User: The target is a Cyanovirin-N domain-containing protein from Sordariomycetes. Both the complexes and the verdicts discussed here are computed: they rest on predicted interfaces, not on measured affinities.
Target sequence: MKSSGLISTLMAAALLPAAQATWCQFFYDDHCSNSASGSTNFDCANNNIFPNNGGYVKCHRTKANHQACQVHRCPDGSCTTGKTYNVLADESCINLEGAGPYYQLHIS
Starting nanobody, with both chains numbered sequentially as shown: QVQLQESGGGLVQAGGSLRLSCVASGRSISDDEMVWFRQAPGKERKFVAAIDGGRTYYAESVKGRFTISRDNAKNTVHLQMNSLKPEDTAVYYCHSVNIALLENYWGKGTQVTVSS

Co-folded model of the target and the binder:
């Protein structure tokens, strides 16, 4: 009778986010040395809009490849306008041509 | 809920000084990243200076002329602006970000006008 709980438990464990492949940090400076809003890594798979006052971004992966992150710099918290940058996960310091004040990320 | 109020703007001759204040109410901002932005008419809002913990950061155009500081006892952030230039003319906004609380707030802005 009804071992749905084991399947649900396994499916819940399988629904946990996989180890993040692509992350971005935001910075105040053009060498990406001074983190904005702490040293937070933002997950490119998490599409929540967040405040950040950095104008430079560096993205990286846990494995060596060239996946990109779509970085949307938004003038307000709706993120219905603004500029989008395709940022490679190669730890290059990329100028976003302005400092947030909001961002939204998408996996490319 | 945090409310931010800027003050200290006004009209000043080039080479003069102004001191802006951003006073917060609603909760302590001692743990917040505090940032000054400025916006000239028809232009995008631009970063001026930030204070986060004990560290300060400045846009290249204001380094050596502007100083950001925090007075946690008064729940206030200041921007000391020296050697003002006409290019510094803008509305100045205070922005607070608290990552732990997932909160951010904007002030209403204060006008700074630098005449030549």

User: Take H95S together with I99Q, both in CDR3. In the starting design, the binder's H95 hydrogen-bonds to the target's N53, and I99 packs against the target's S37. Predict the consequence of the pair for target engagement.

Reply: Probably stronger engagement, so S95 and Q99 both enter the baseline. In the model, S95 keeps a hydrogen bond to N53, while Q99 hydrogen-bonds to S37 and to the backbone of P51, and also packs on P51. A polar side chain plausibly suits S37 better than isoleucine does. The pose shifts as well, and the two substitutions are never separated, so the predicted gain belongs to the pair.

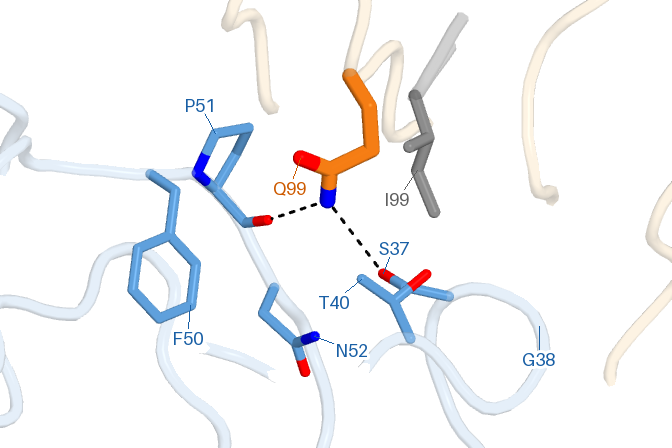
Close-up of I99Q, with the old side chain gray, the new one orange and target residues, including S37, F50 and P51, blue. Dashes in these pictures mark polar contacts in a single prediction; the description keeps to bonds found in a majority of the models.

User: Now Y57F, in CDR2. The baseline's Y57 packs on the target's N34. Does losing the hydroxyl cost us anything in binding to the target?

Reply: No predicted cost; binding holds, and Y57 stays in the baseline. F57 sits only loosely against N34 and S35, and W106 of the binder loses its packing on N53. The tyrosine makes no hydrogen bond to the target in this model, which may be why its hydroxyl is dispensable.

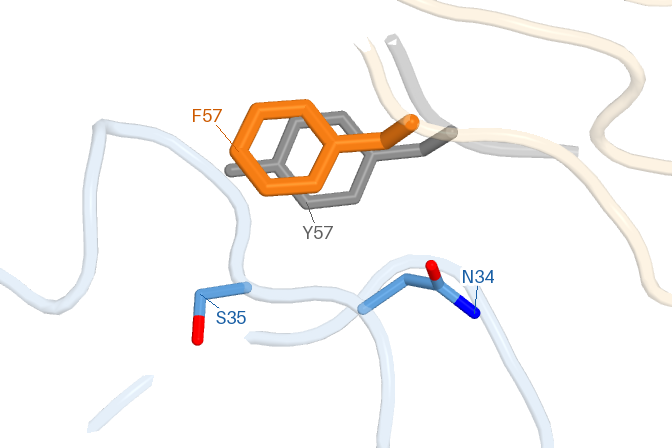
Close-up of Y57F beside the target's N34 and S35.

User: One position along is Y58, also in CDR2, which makes only slight contact with the target's N34. With respect to the target, does the Y58L variant bind more tightly than the baseline?

Reply: No, predicted binding is essentially unchanged, and the baseline keeps Y58. L58 has the same slight contact with N34. A side chain this marginal to the interface probably has little influence on it.

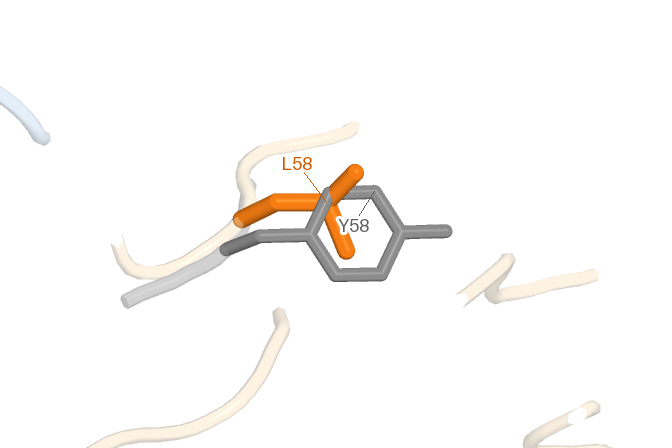
Close-up of Y58L; no target residue is close enough to be drawn.

User: What about L102I in CDR3? L102 packs on the target's P51. Which direction does the affinity for the target move?

Reply: Nowhere, by prediction; it stays put, and L102 remains. I102 packs on P51 just as leucine does. The two side chains are equally greasy and similar in size, so one likely substitutes for the other.

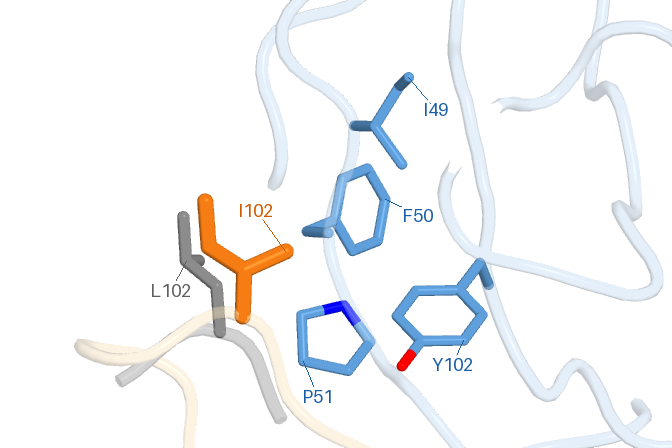
Close-up of L102I near the target's I49, F50, P51 and Y102.

User: Consider S95H plus N104S, again in CDR3. S95 hydrogen-bonds to the target's N53. N104 packs on P51, P101 and Y102, and hydrogen-bonds to N53 and the backbone of P101; its own backbone also bonds to Y102. What's the likely effect?

Reply: Likely a loss in binding, so neither substitution is kept. H95 still hydrogen-bonds to N53 and now packs on it too, but S104 retains only packing on P51 and a hydrogen bond to Y102. The smaller serine covering less of the target may contribute, though the pair can't show which change is responsible.

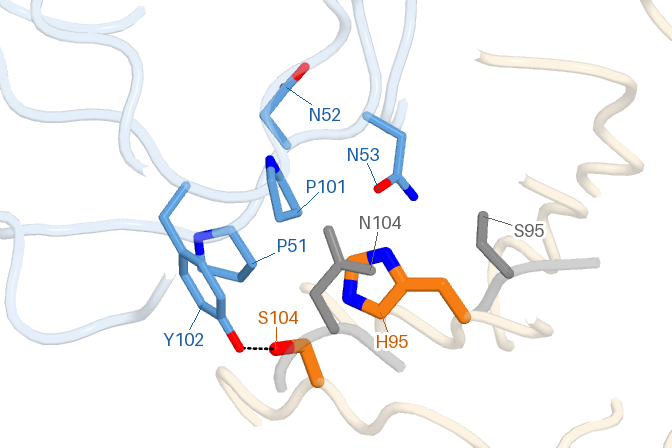
Close-up of S95H and N104S, with the target's P51, N53, P101 and Y102 among the residues drawn.

User: Over to CDR1 and E33M. E33 hydrogen-bonds to the target's Y28 and to the backbone of S37. Predict the consequence for target engagement.

Reply: Probably weaker engagement; the baseline keeps E33. M33 packs on Y28 and A36 but makes neither hydrogen bond, and the binder's Q99 loses its bond to S37. Methionine's greasy contact apparently doesn't make up for the lost polar ones.

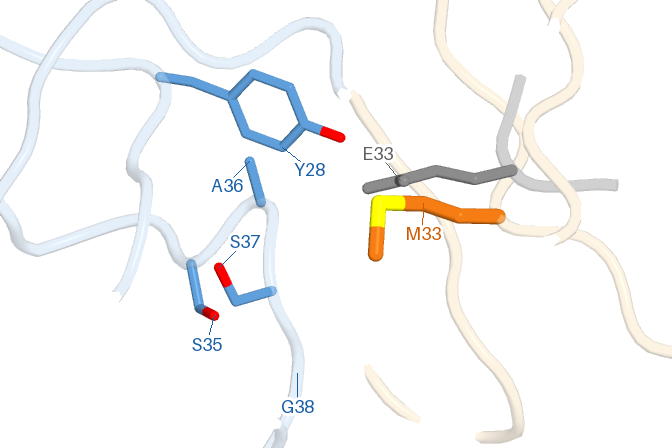
Close-up of E33M near the target's Y28, A36 and S37.

User: Back at Y58, which lies lightly against the target's N34, the substitution is Y58F. Does it cost us anything in binding to the target?

Reply: No cost is predicted; binding holds, and the baseline is unchanged. F58 has the same faint contact with N34. As with leucine here, the side chain seems too peripheral to matter much.

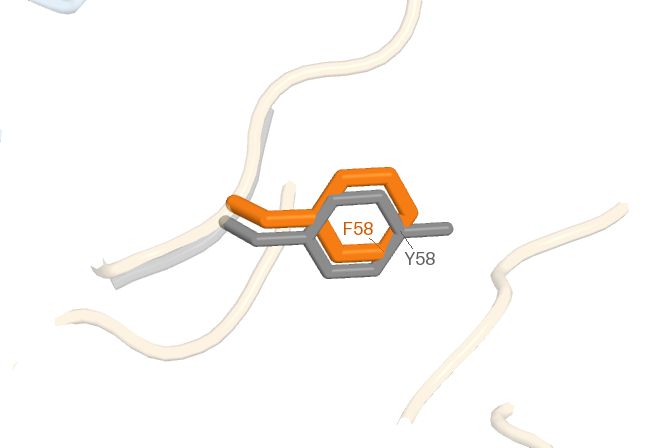
Close-up of Y58F; no target residue is close enough to be drawn.

User: And E33G, which removes the side chain that bonds to the target's Y28 and the S37 backbone? Does this variant bind more tightly than the baseline?

Reply: No; binding is predicted to be weaker, and E33 stays. G33 has no steady contact with the target, and Q99 stops packing on P51. With no side chain, glycine can't replace glutamate's hydrogen bonds, which fits the methionine result.

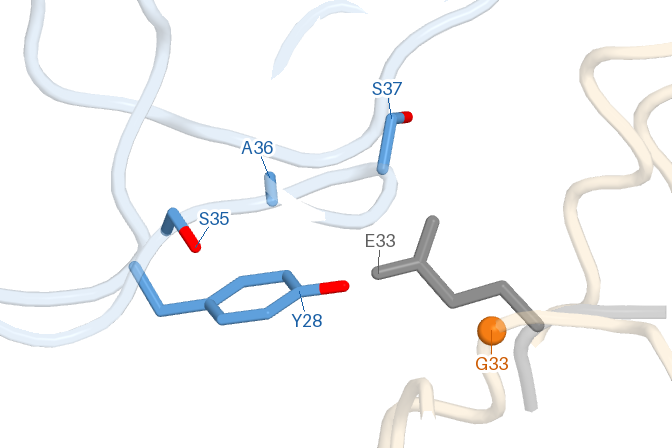
Close-up of E33G near the target's Y28, S35, A36 and S37.

User: L102G takes away the leucine that packs on the target's P51. Which direction does the affinity move?

Reply: Nowhere, by prediction. G102 only grazes P51 and Y102, yet the variant ranks level with the baseline, which keeps L102. Its packing on P51 looks dispensable in this setting, perhaps because other CDR3 residues also cover that proline.

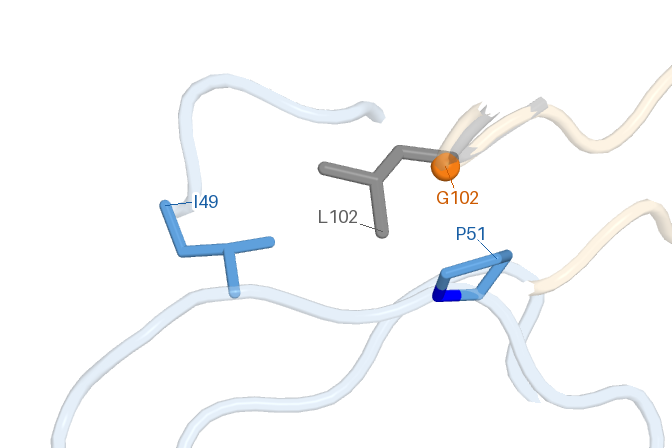
Close-up of L102G near the target's I49 and P51.

User: N98I is another CDR3 substitution. N98 has only a faint contact with the target's P51. What's the likely effect?

Reply: Likely a loss in binding, so N98 is retained. I98 has no steady contact with the target; elsewhere, Q99 no longer packs on P51, nor W106 on N53. The contacts don't clearly explain the result, since N98 itself does so little at the interface.

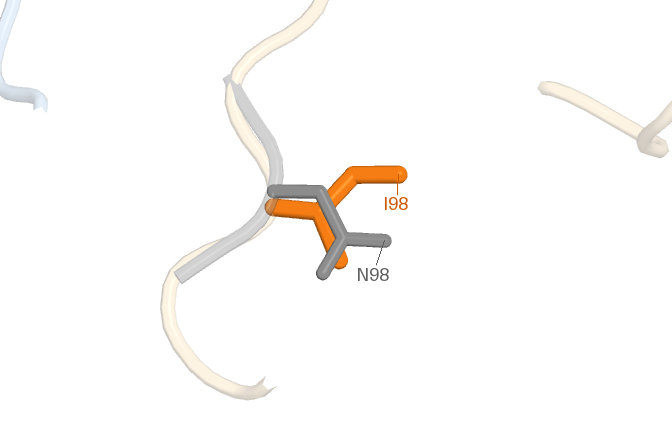
Close-up of N98I; no target residue is close enough to be drawn.

User: Now N104Q alone. N104 packs on the target's P51, P101 and Y102 and hydrogen-bonds to N53 and the P101 backbone, with a further bond from its own backbone to Y102. Predict the consequence for target engagement.

Reply: Probably no change in engagement, and N104 stays. Q104 packs on P51 and Y102 and keeps a hydrogen bond to N53, but loses its contacts with P101. The pose shifts: E33 gains a bond to N53 while S95 gives one up. Glutamine has the same amide group on a longer chain, so a similar result is plausible.

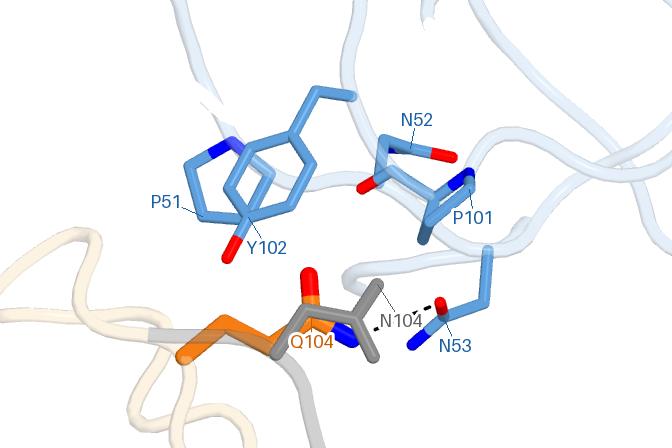
Close-up of N104Q near the target's P51, N53, P101 and Y102.

User: In CDR1, V35 packs on the target's Y28. Does V35K cost us anything in binding?

Reply: Yes, binding is predicted to be lost, and by a large margin; V35 remains. The model no longer settles on a reliable complex, so there are no new contacts to interpret. A long, charged lysine is probably a poor fit where a compact side chain sat against an aromatic ring.

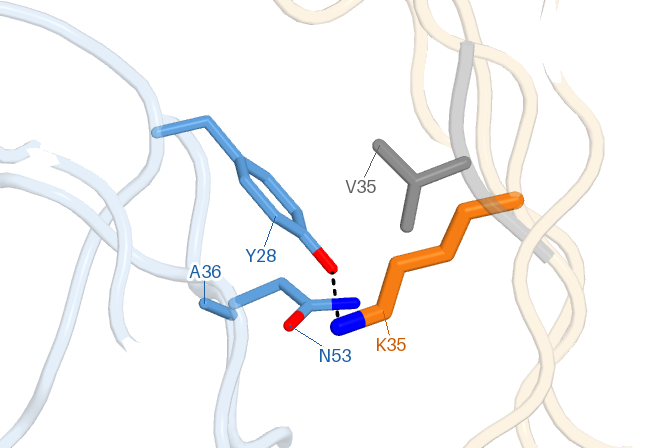
Close-up of V35K, with the target's Y28, A36 and N53 drawn.

User: Then E33P combined with Y58G. E33 holds its hydrogen bonds to the target's Y28 and the S37 backbone; Y58 lightly touches N34. Does the double variant bind more tightly than the baseline?

Reply: No; binding is predicted to be weaker, and neither substitution is kept. P33 makes only slight contact with Y28, G58 stays just as slight against N34, and Q99 loses its bond to S37. Losing glutamate's hydrogen bonds is a likely contributor, given the other E33 variants, but this pair doesn't isolate it.

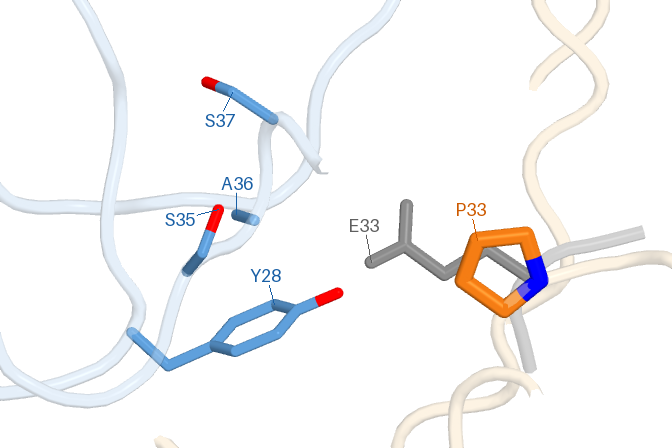
Close-up of E33P near the target's Y28, S35, A36 and S37.

User: N104I replaces the asparagine that packs on the target's P51, P101 and Y102 and bonds to N53 and P101. Which direction does the affinity move?

Reply: Upward, by prediction, and I104 joins the baseline. It packs on the same three residues but makes none of asparagine's hydrogen bonds. Around it, E33 now packs on Y28, V35 on N53 and Q99 on S37. A greasy side chain plausibly suits this patch of two prolines and a tyrosine better than a polar one.

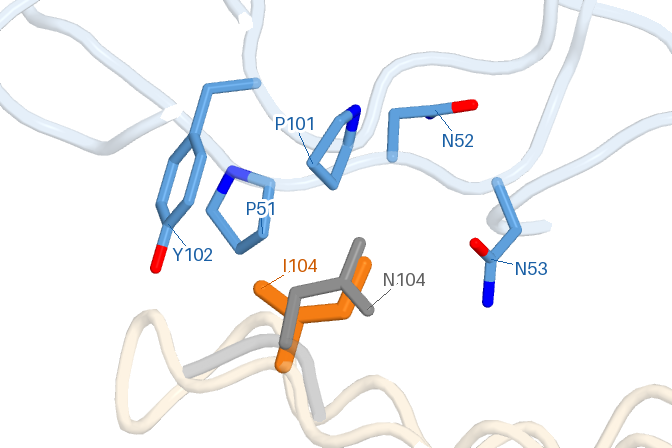
Close-up of N104I near the target's P51, N53, P101 and Y102.

User: With I104 in place, S95 still hydrogen-bonds to the target's N53. What's the likely effect of S95Y?

Reply: Likely a large loss in binding, so S95 stays. No dependable complex is predicted, which leaves no contacts to read. Tyrosine is far bulkier than serine, and there may not be room for it here.

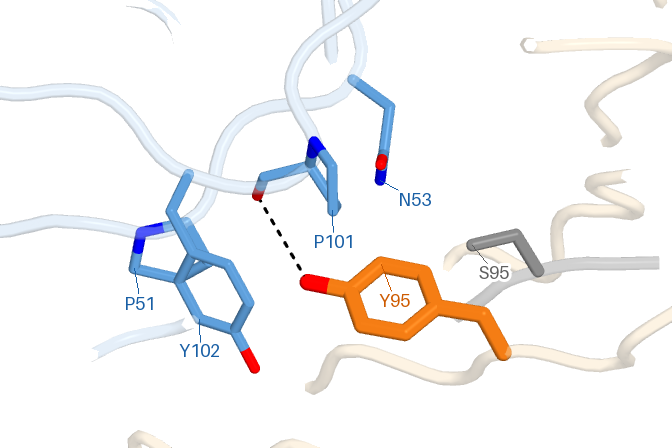
Close-up of S95Y, with the target's P51, N53, P101 and Y102 drawn.

User: V35 now packs on both Y28 and N53 of the target. Predict the consequence of V35N for target engagement.

Reply: Probably stronger engagement, and N35 enters the baseline. It hydrogen-bonds to Y28 and N53 while still packing on Y28, and W106 packs on N53 again. Asparagine is close to valine in size but adds polarity, which likely suits these two partners.

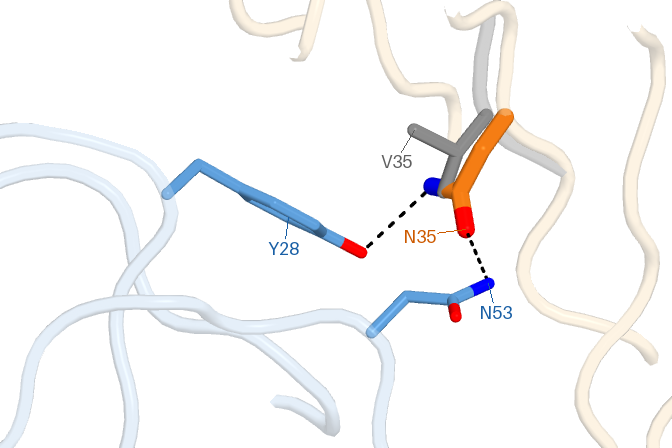
Close-up of V35N beside the target's Y28 and N53.

User: Finally for CDR1 and CDR3 together, N35L with I104F. N35 bonds to the target's Y28 and N53 and packs on Y28; I104 packs on P51, P101 and Y102. Does the pair cost us anything?

Reply: Yes, binding is predicted to be lost, again by a large margin, and the baseline keeps N35 and I104. The model finds no trustworthy pose. Leucine can't make asparagine's hydrogen bonds and phenylalanine is bulkier than isoleucine, but either change, or both, could be to blame.

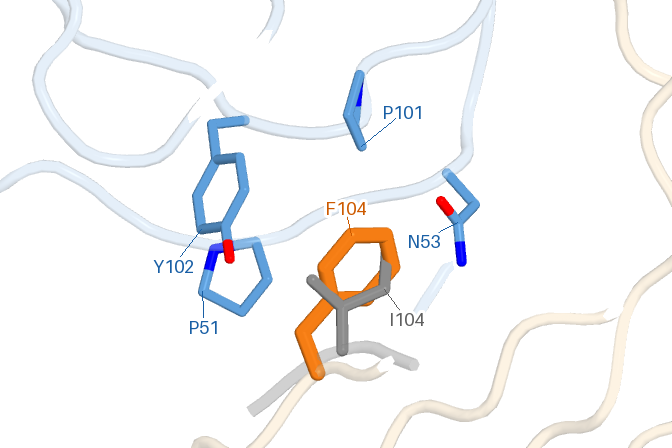
Close-up of I104F, with the target's P51, N53, P101 and Y102 drawn.

User: Which design stands as the overall best, and how does it compare with the start?

Reply: It is the baseline carrying V35N, H95S, I99Q and N104I, predicted to be far better than the starting design.
Best design: QVQLQESGGGLVQAGGSLRLSCVASGRSISDDEMNWFRQAPGKERKFVAAIDGGRTYYAESVKGRFTISRDNAKNTVHLQMNSLKPEDTAVYYCSSVNQALLEIYWGKGTQVTVSS

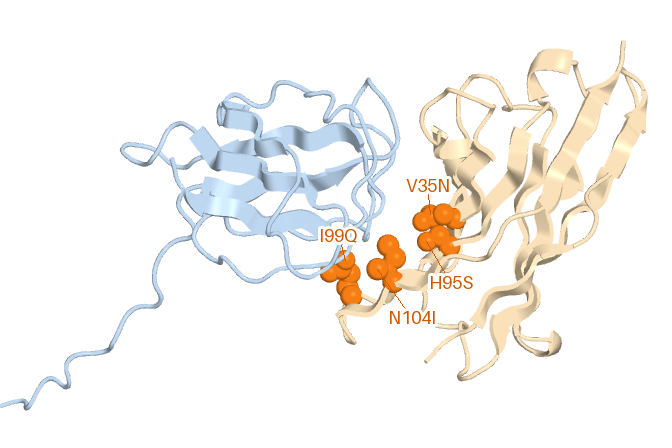
The whole final complex, target pale blue and binder pale orange, with the side chains that differ from the start shown as orange spheres.

User: So what does this target want from a binder?

Reply: The predictions favor a glutamate at 33, bonding to the target's Y28 and the S37 backbone; methionine and glycine both weaken binding there. Position 35 favors a compact, polar asparagine facing Y28 and N53, and lysine should be avoided. Position 95 favors a small polar serine near N53, not a bulky tyrosine. Glutamine at 99 suits S37 and the P51 backbone, though its benefit was only seen alongside H95S.

At 104, a greasy isoleucine is favored against P51, P101 and Y102; glutamine merely matches asparagine. Serine at 104, and phenylalanine there, appear only in losing pairs, so they are doubtful rather than excluded. N98 is best kept, for reasons the contacts don't reveal. Positions 57, 58 and 102 tolerate the single changes tried, so they offer freedom more than leverage.